User: The target is V-type ATP synthase subunit F.

Target sequence: MSHRYGIAIVGSTEAVSGFALLGVQVVAVSDTARAREEVFRLKKEMITGGDGVERNQYAVVFVTEDLMTSITPDDEKYLVKGALPAIIPLPSHKGSSGYGLARLKRLVERAVGSDILT

Starting minibinder: SAKKLIKKLRKKIQDKLDGIASSEDEDPAVLILEIAELIMEFWKKLGFDGDFAKVVAAELADDDDDDD

Co-folded model of the target and the binder:
């Protein structure tokens, strides 16, 4: 018995609409307050399998970094609790050298509460 | 081609998600990082390759007003 996790991305329509072609759930928002609301909704979204067990709908939720400004340290505390989904800020593709990848690795480690990636 | 890359990325992402589902008692951090890297690859290509971005925009436009 298996279920399939989804993946979502929160950002402006222009920035993230193309991710639909990868099977990613696109959540288009226009401001940081809406972004925060959608992130919390996605974190809480559950699906009930045929066995009656509730599990998270999403394994990963990406949020474009420009929309993270409304996510407080207290919010982050709640967002890292539990298992999935991991809530990962997506760094800007501008200036995207090796620094961008190293930053992404640290953001993932923080989101999953694990230092196993090192 | 752009369409071939999109299909490859979609499959790789799905394979990683399947891996997370099949290993629920294990820490999924490595698989999540791999998904993030694939997402970043697409993100960068959209930002730096205008021809790729045009193909993506064209594919998005086809899905709503097309049908016969």
């Amino acid at each position: 018995m298996s279920h399939r996790y989804g993946i979502a991305i929160v950002g402006s329509t222009e920035a993230v609409s193309g991710f639909a072609l990868l099977g990613v759930q696109v959540v288009a928002v226009s401001d940081t307050a809406r972004a925060r609301e959608e992130v919390f909704r996605l974190k809480k979204e559950m699906i009930t399998g045929g066995d009656g067990v509730e599990r998270n709908q999403y394994a990963v939720v990406f949020v474009t970094e420009d929309l993270m400004t409304s996510i407080t340290p207290d919010d982050e505390k709640y967002l890292v609790k539990g298992a999935l989904p991991a809530i990962i800020p997506l760094p800007s593709h501008k200036g995207s050298s090796g620094y961008g990848l190293a930053r992404l690795k640290r953001l993932v480690e923080r989101a999953v509460g694990s230092d196993i990636l090192t | 081609s752009a369409k071939k890359l999109i299909k490859k990325l979609r499959k790789k992402i799905q394979d990683k998600l399947d891996g997370i589902a099949s290993s629920e008692d294990e820490d999924p951090a490595v698989l999540i990082l791999e998904i993030a890297e694939l997402i970043m690859e697409f993100w960068k290509k959209l930002g730096f390759d205008g021809d790729f971005a045009k193909v993506v925009a064209a594919e998005l436009a086809d899905d709503d007003d097309d049908d016969d």

Model: Every structure and binding outcome discussed here is a computational prediction, not a measurement.

User: The first candidate makes A21S and E24D in the binder. Ala21 rests on target Tyr5, while Glu24 touches target His3 and forms a salt bridge with Arg55. What happens?

Model: Predicted binding is essentially unchanged, so the starting design remains the template. Ser21 hydrogen-bonds to the backbone of Tyr5, and the shorter Asp24 finds no lasting partner. The salt bridge may matter little, or the changes may offset each other.

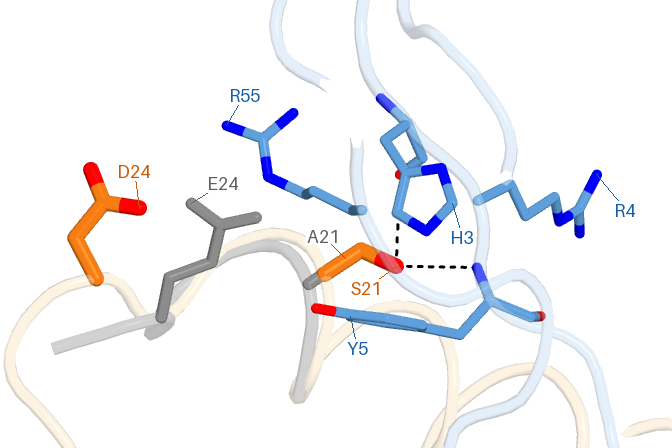
A21S and E24D near target His3, Tyr5 and Arg55, with old side chains gray, new ones orange and target residues blue. Only one of the repeated predictions is pictured each time, with dashes for its possible hydrogen bonds; the description keeps to bonds found in a majority of the models.

User: What about F42H? Binder Phe42 lies against target Gly18, Phe19 and Leu22.

Model: This candidate is expected to be a much weaker binder. His42 keeps none of those contacts, probably because its smaller, more polar ring suits this hydrophobic patch poorly.

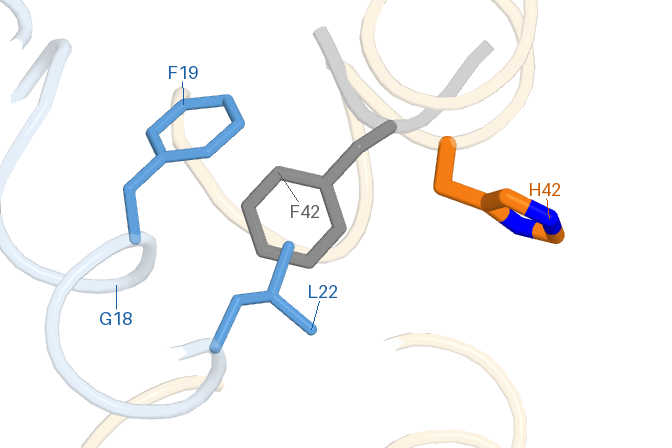
F42H beside target Gly18, Phe19 and Leu22.

User: And L17H with L60S? Binder Leu17 meets target Tyr5 and Ile7, and Leu60 meets target Ser17, Gly18 and Leu21.

Model: Predicted binding is greatly reduced, and the binder can no longer be placed with confidence. Losing hydrophobic contacts on two helices is a plausible cause, though neither substitution can be singled out.

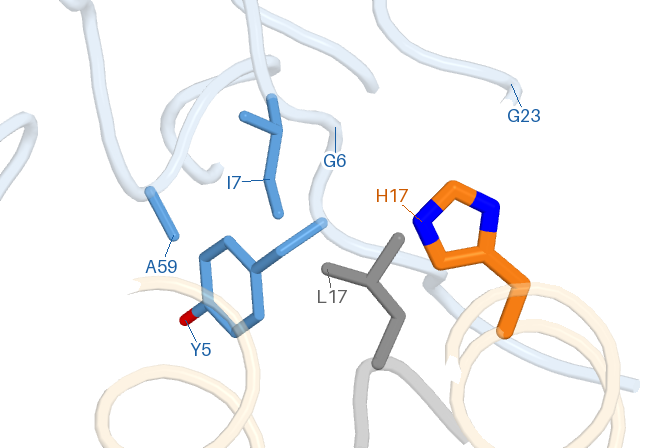
L17H near target Tyr5, Gly6 and Ile7.

User: How does F42R fare, replacing the binder ring on target Gly18, Phe19 and Leu22?

Model: It is predicted to be harmful. Arg42 makes no stable contact, suggesting that a flexible, charged chain cannot stand in for the ring.

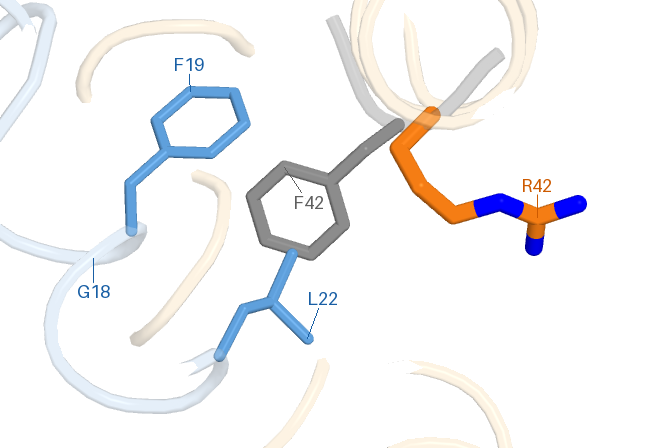
F42R beside target Gly18, Phe19 and Leu22.

User: What does E24Y do to the binder loop, where Glu24 reaches target His3 and Arg55?

Model: It is predicted to be harmless. Tyr24 holds neither partner, which suggests the salt bridge is dispensable.

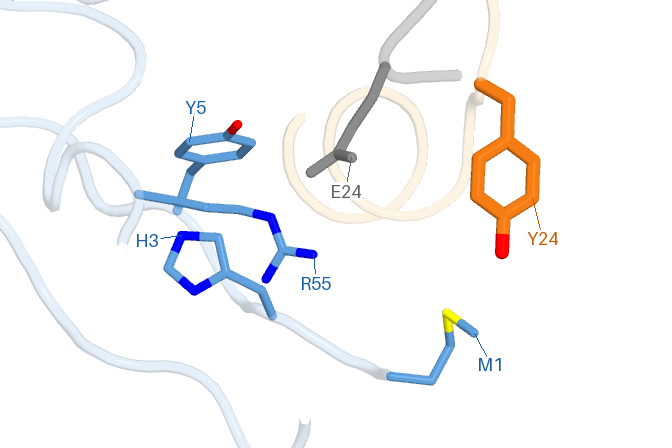
E24Y near target His3, Tyr5 and Arg55.

User: Take R10K with V30R. Binder Arg10 hydrogen-bonds to the backbone of target Leu21 and leans on Leu22, while Val30 grazes target Leu117.

Model: Predicted binding is about the same. Lys10 keeps the Leu22 contact without the hydrogen bond, and Arg30 has no firm partner. The lost interactions appear minor.

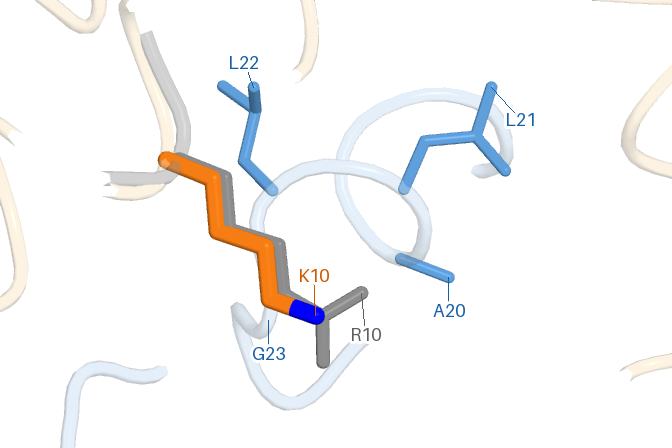
R10K beside target Leu21 and Leu22.

User: What of F42E plus E59D? Binder Phe42 covers target Gly18, Phe19 and Leu22, and Glu59 rests against target Leu21.

Model: The pair is far inferior by the score. Glu42 retains only Phe19, and Asp59 loses hold of Leu21. A charge on the hydrophobic patch would fit the earlier results at position 42, but E59D may contribute.

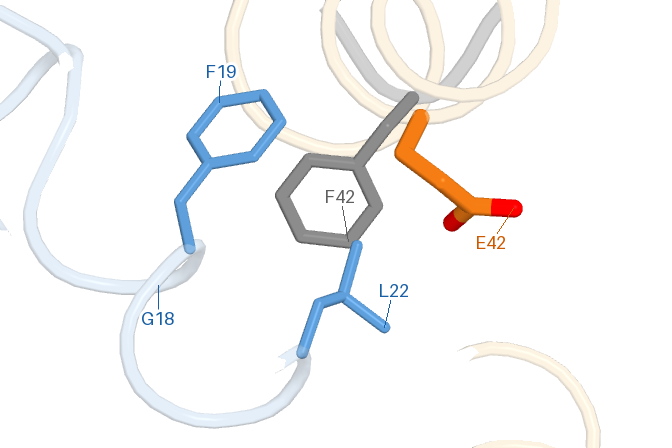
F42E beside target Gly18, Phe19 and Leu22.

User: Binder Glu37 only brushes target Leu101 and Leu104. Does E37D matter?

Model: Predicted binding is unchanged. Asp37 has no persistent contact, and there was probably little to lose.

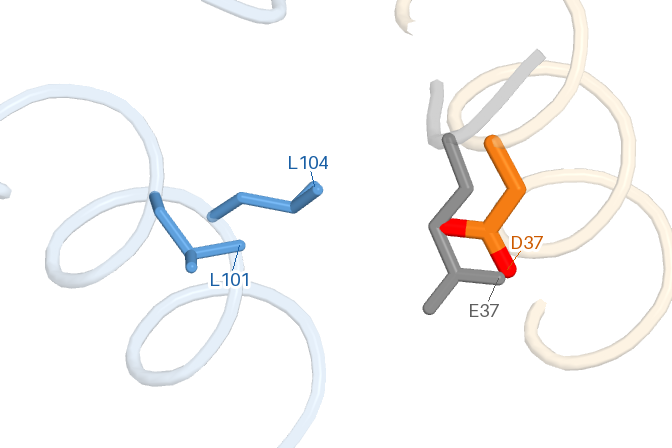
E37D near target Leu101 and Leu104.

User: Suppose E24D comes with W43K. Binder Glu24 contacts target His3 and Arg55, and Trp43 sits against target Phe19, Thr64, Leu90 and His93.

Model: Together they are predicted to be harmless. Asp24 again lacks a partner. Lys43 touches target Phe19, Ser92 and His93 and hydrogen-bonds to the backbones of Pro91 and Ser92, perhaps making up for the ring.

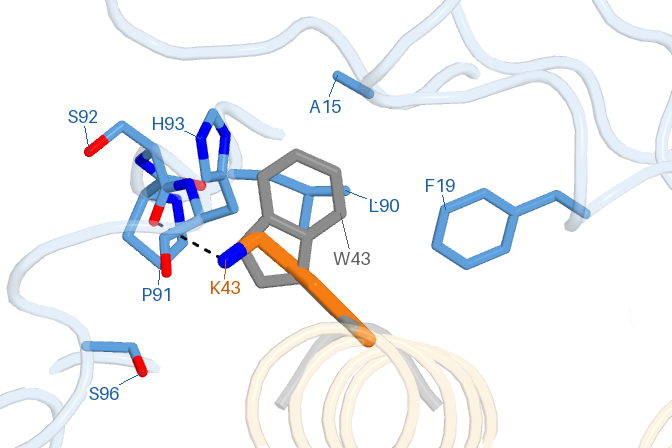
W43K among target Phe19, Pro91, Ser92 and His93.

User: And W43S alone, putting a small binder side chain by target Phe19, Thr64, Leu90 and His93?

Model: Predicted binding is again about the same, although Ser43 only skims Phe19. The tryptophan seems less important than its contacts imply, and the lysine may have needed no compensation.

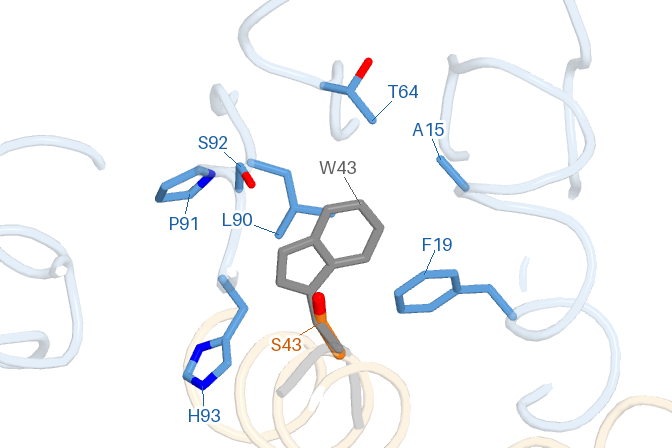
W43S near target Phe19, Thr64, Leu90 and His93.

User: Binder Lys44 lightly touches target His93 and Ser96. How does K44N do?

Model: It is expected to be a stronger binder, and becomes the template. Asn44 makes only faint contact with target His93 and Tyr99, which does not explain the gain. Elsewhere, binder Leu33 and Glu37 now meet target Leu104, and Ile35 meets target Val60, so the helix may sit more snugly.

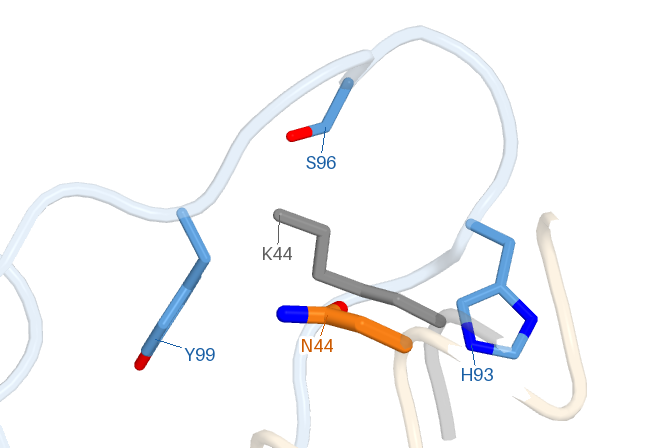
K44N near target His93, Ser96 and Tyr99.

User: What about I20P with I39L? Binder Ile20 lies on target Tyr5, and Ile39 on target Phe19 and Phe62.

Model: Predicted binding is much weaker. Leu39 keeps both partners, but Pro20 loses Tyr5, as does neighboring binder Ala21. Proline may distort the first helix, though it is not tested alone.

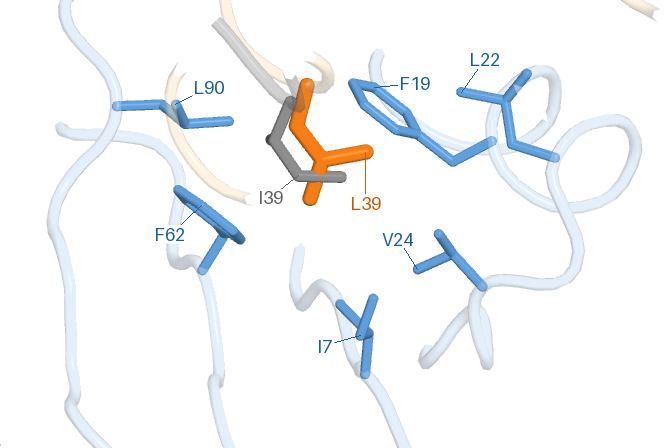
I39L among target Ile7, Phe19, Phe62 and Leu90.

User: Consider S22D and F42Y. Binder Ser22 has no regular target partner, and Phe42 sits on target Gly18, Phe19 and Leu22.

Model: Predicted binding is improved, and both substitutions join K44N in the template. Asp22 touches target Met1. Tyr42 preserves the ring's contacts and adds a hydrogen bond to the Gly18 backbone. That is a plausible benefit, but the credit cannot be divided between the substitutions.

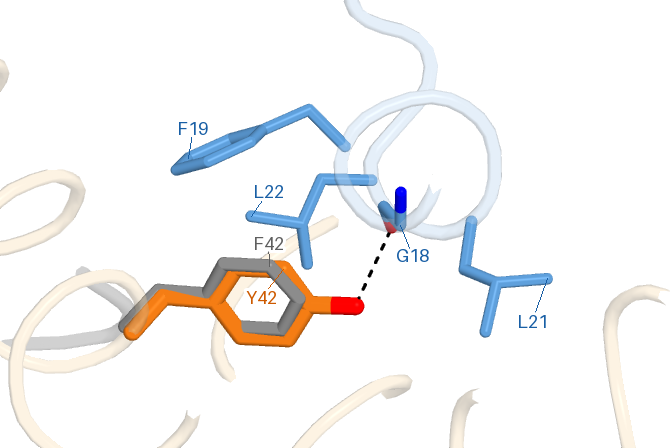
F42Y beside target Gly18, Phe19 and Leu22.

User: Binder Ile32 nestles against target Val60, Ala86 and Val108. What does I32F do?

Model: It is predicted to be very harmful. Phe32 keeps Val60 but trades the others for target Ala59, Leu84 and Val112, while binder Glu24 and Asp27 lose contacts. The ring is probably too bulky and displaces the adjoining loop.

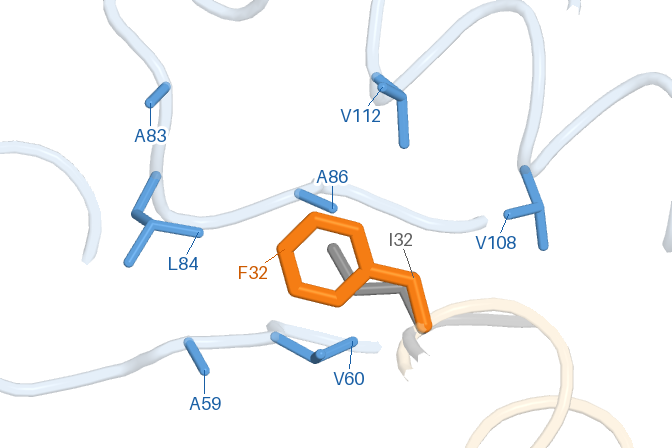
I32F among target Val60, Leu84, Ala86 and Val108.

User: And P28L, where binder Pro28 touches target Leu84?

Model: This candidate is expected to be a far weaker binder. Leu28 still touches Leu84, but binder Leu17, Ala21 and Glu24 lose target Gly6, His3 and Arg55, respectively. Proline's rigidity near the start of the second helix may help position the preceding segment.

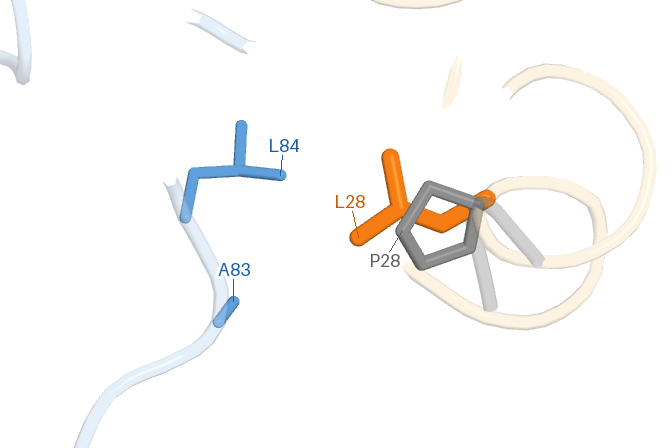
P28L beside target Ala83 and Leu84.

User: How about L33K with Y42E? Binder Leu33 contacts target Leu104, Lys105, Val108 and Leu117. Tyr42 covers target Gly18, Phe19 and Leu22, hydrogen-bonding to Gly18.

Model: Predicted binding is sharply reduced. Lys33 forms a salt bridge with target Glu109 but keeps only Val108 of the old partners, and Glu42 disengages. The charge pair apparently cannot repay the lost hydrophobic packing, though each substitution's share is unknown.

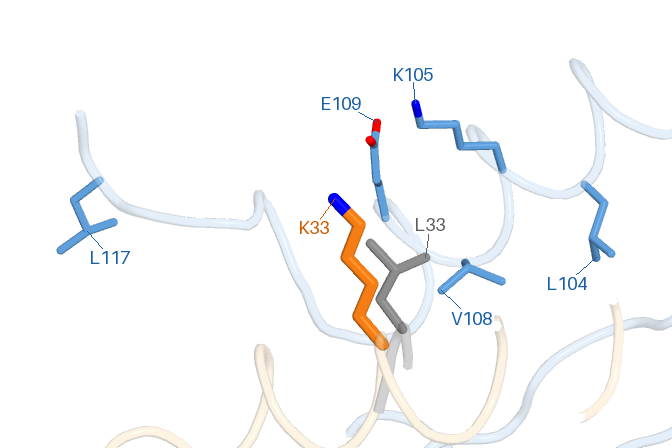
L33K near target Leu104, Val108, Glu109 and Leu117.

User: Which design comes out best overall?

Model: The template carrying S22D, F42Y and K44N. Its interface is confidently modelled, and its predicted binding is much stronger than the starting design's.

Final sequence: SAKKLIKKLRKKIQDKLDGIADSEDEDPAVLILEIAELIMEYWNKLGFDGDFAKVVAAELADDDDDDD

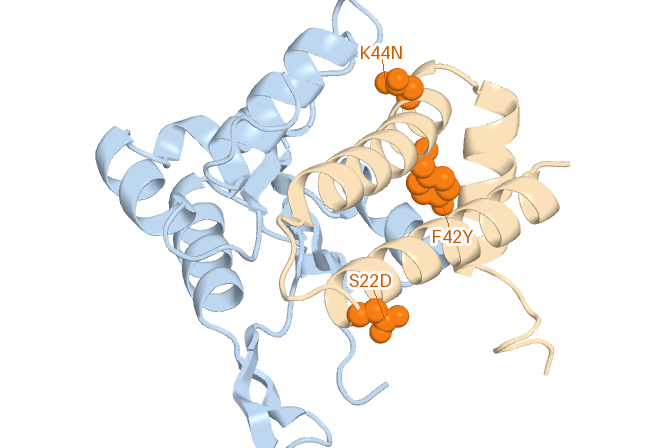
The final complex, with the target pale blue, the binder pale orange and side chains that differ from the start as orange spheres.

User: What does this target want from a binder?

Model: The predictions favor a largely hydrophobic face centered on the binder's second helix. Position 42 does best with phenylalanine or tyrosine over target Gly18, Phe19 and Leu22. Binder position 32 prefers isoleucine to a bulky ring, and position 28 prefers proline to leucine. Paired substitutions suggest, less firmly, keeping binder Leu17, Ile20, Leu33 and Leu60 on their mostly nonpolar target surfaces.

At the edge, the predictions favor asparagine over lysine at binder position 44, and Asp22 accompanies Tyr42 in the best design. Binder positions 10, 21, 24, 30, 37 and 43 tolerate the changes tried. The predictions argue against histidine or a charge at position 42, and probably against proline within the first helix or trading hydrophobic packing for a salt bridge.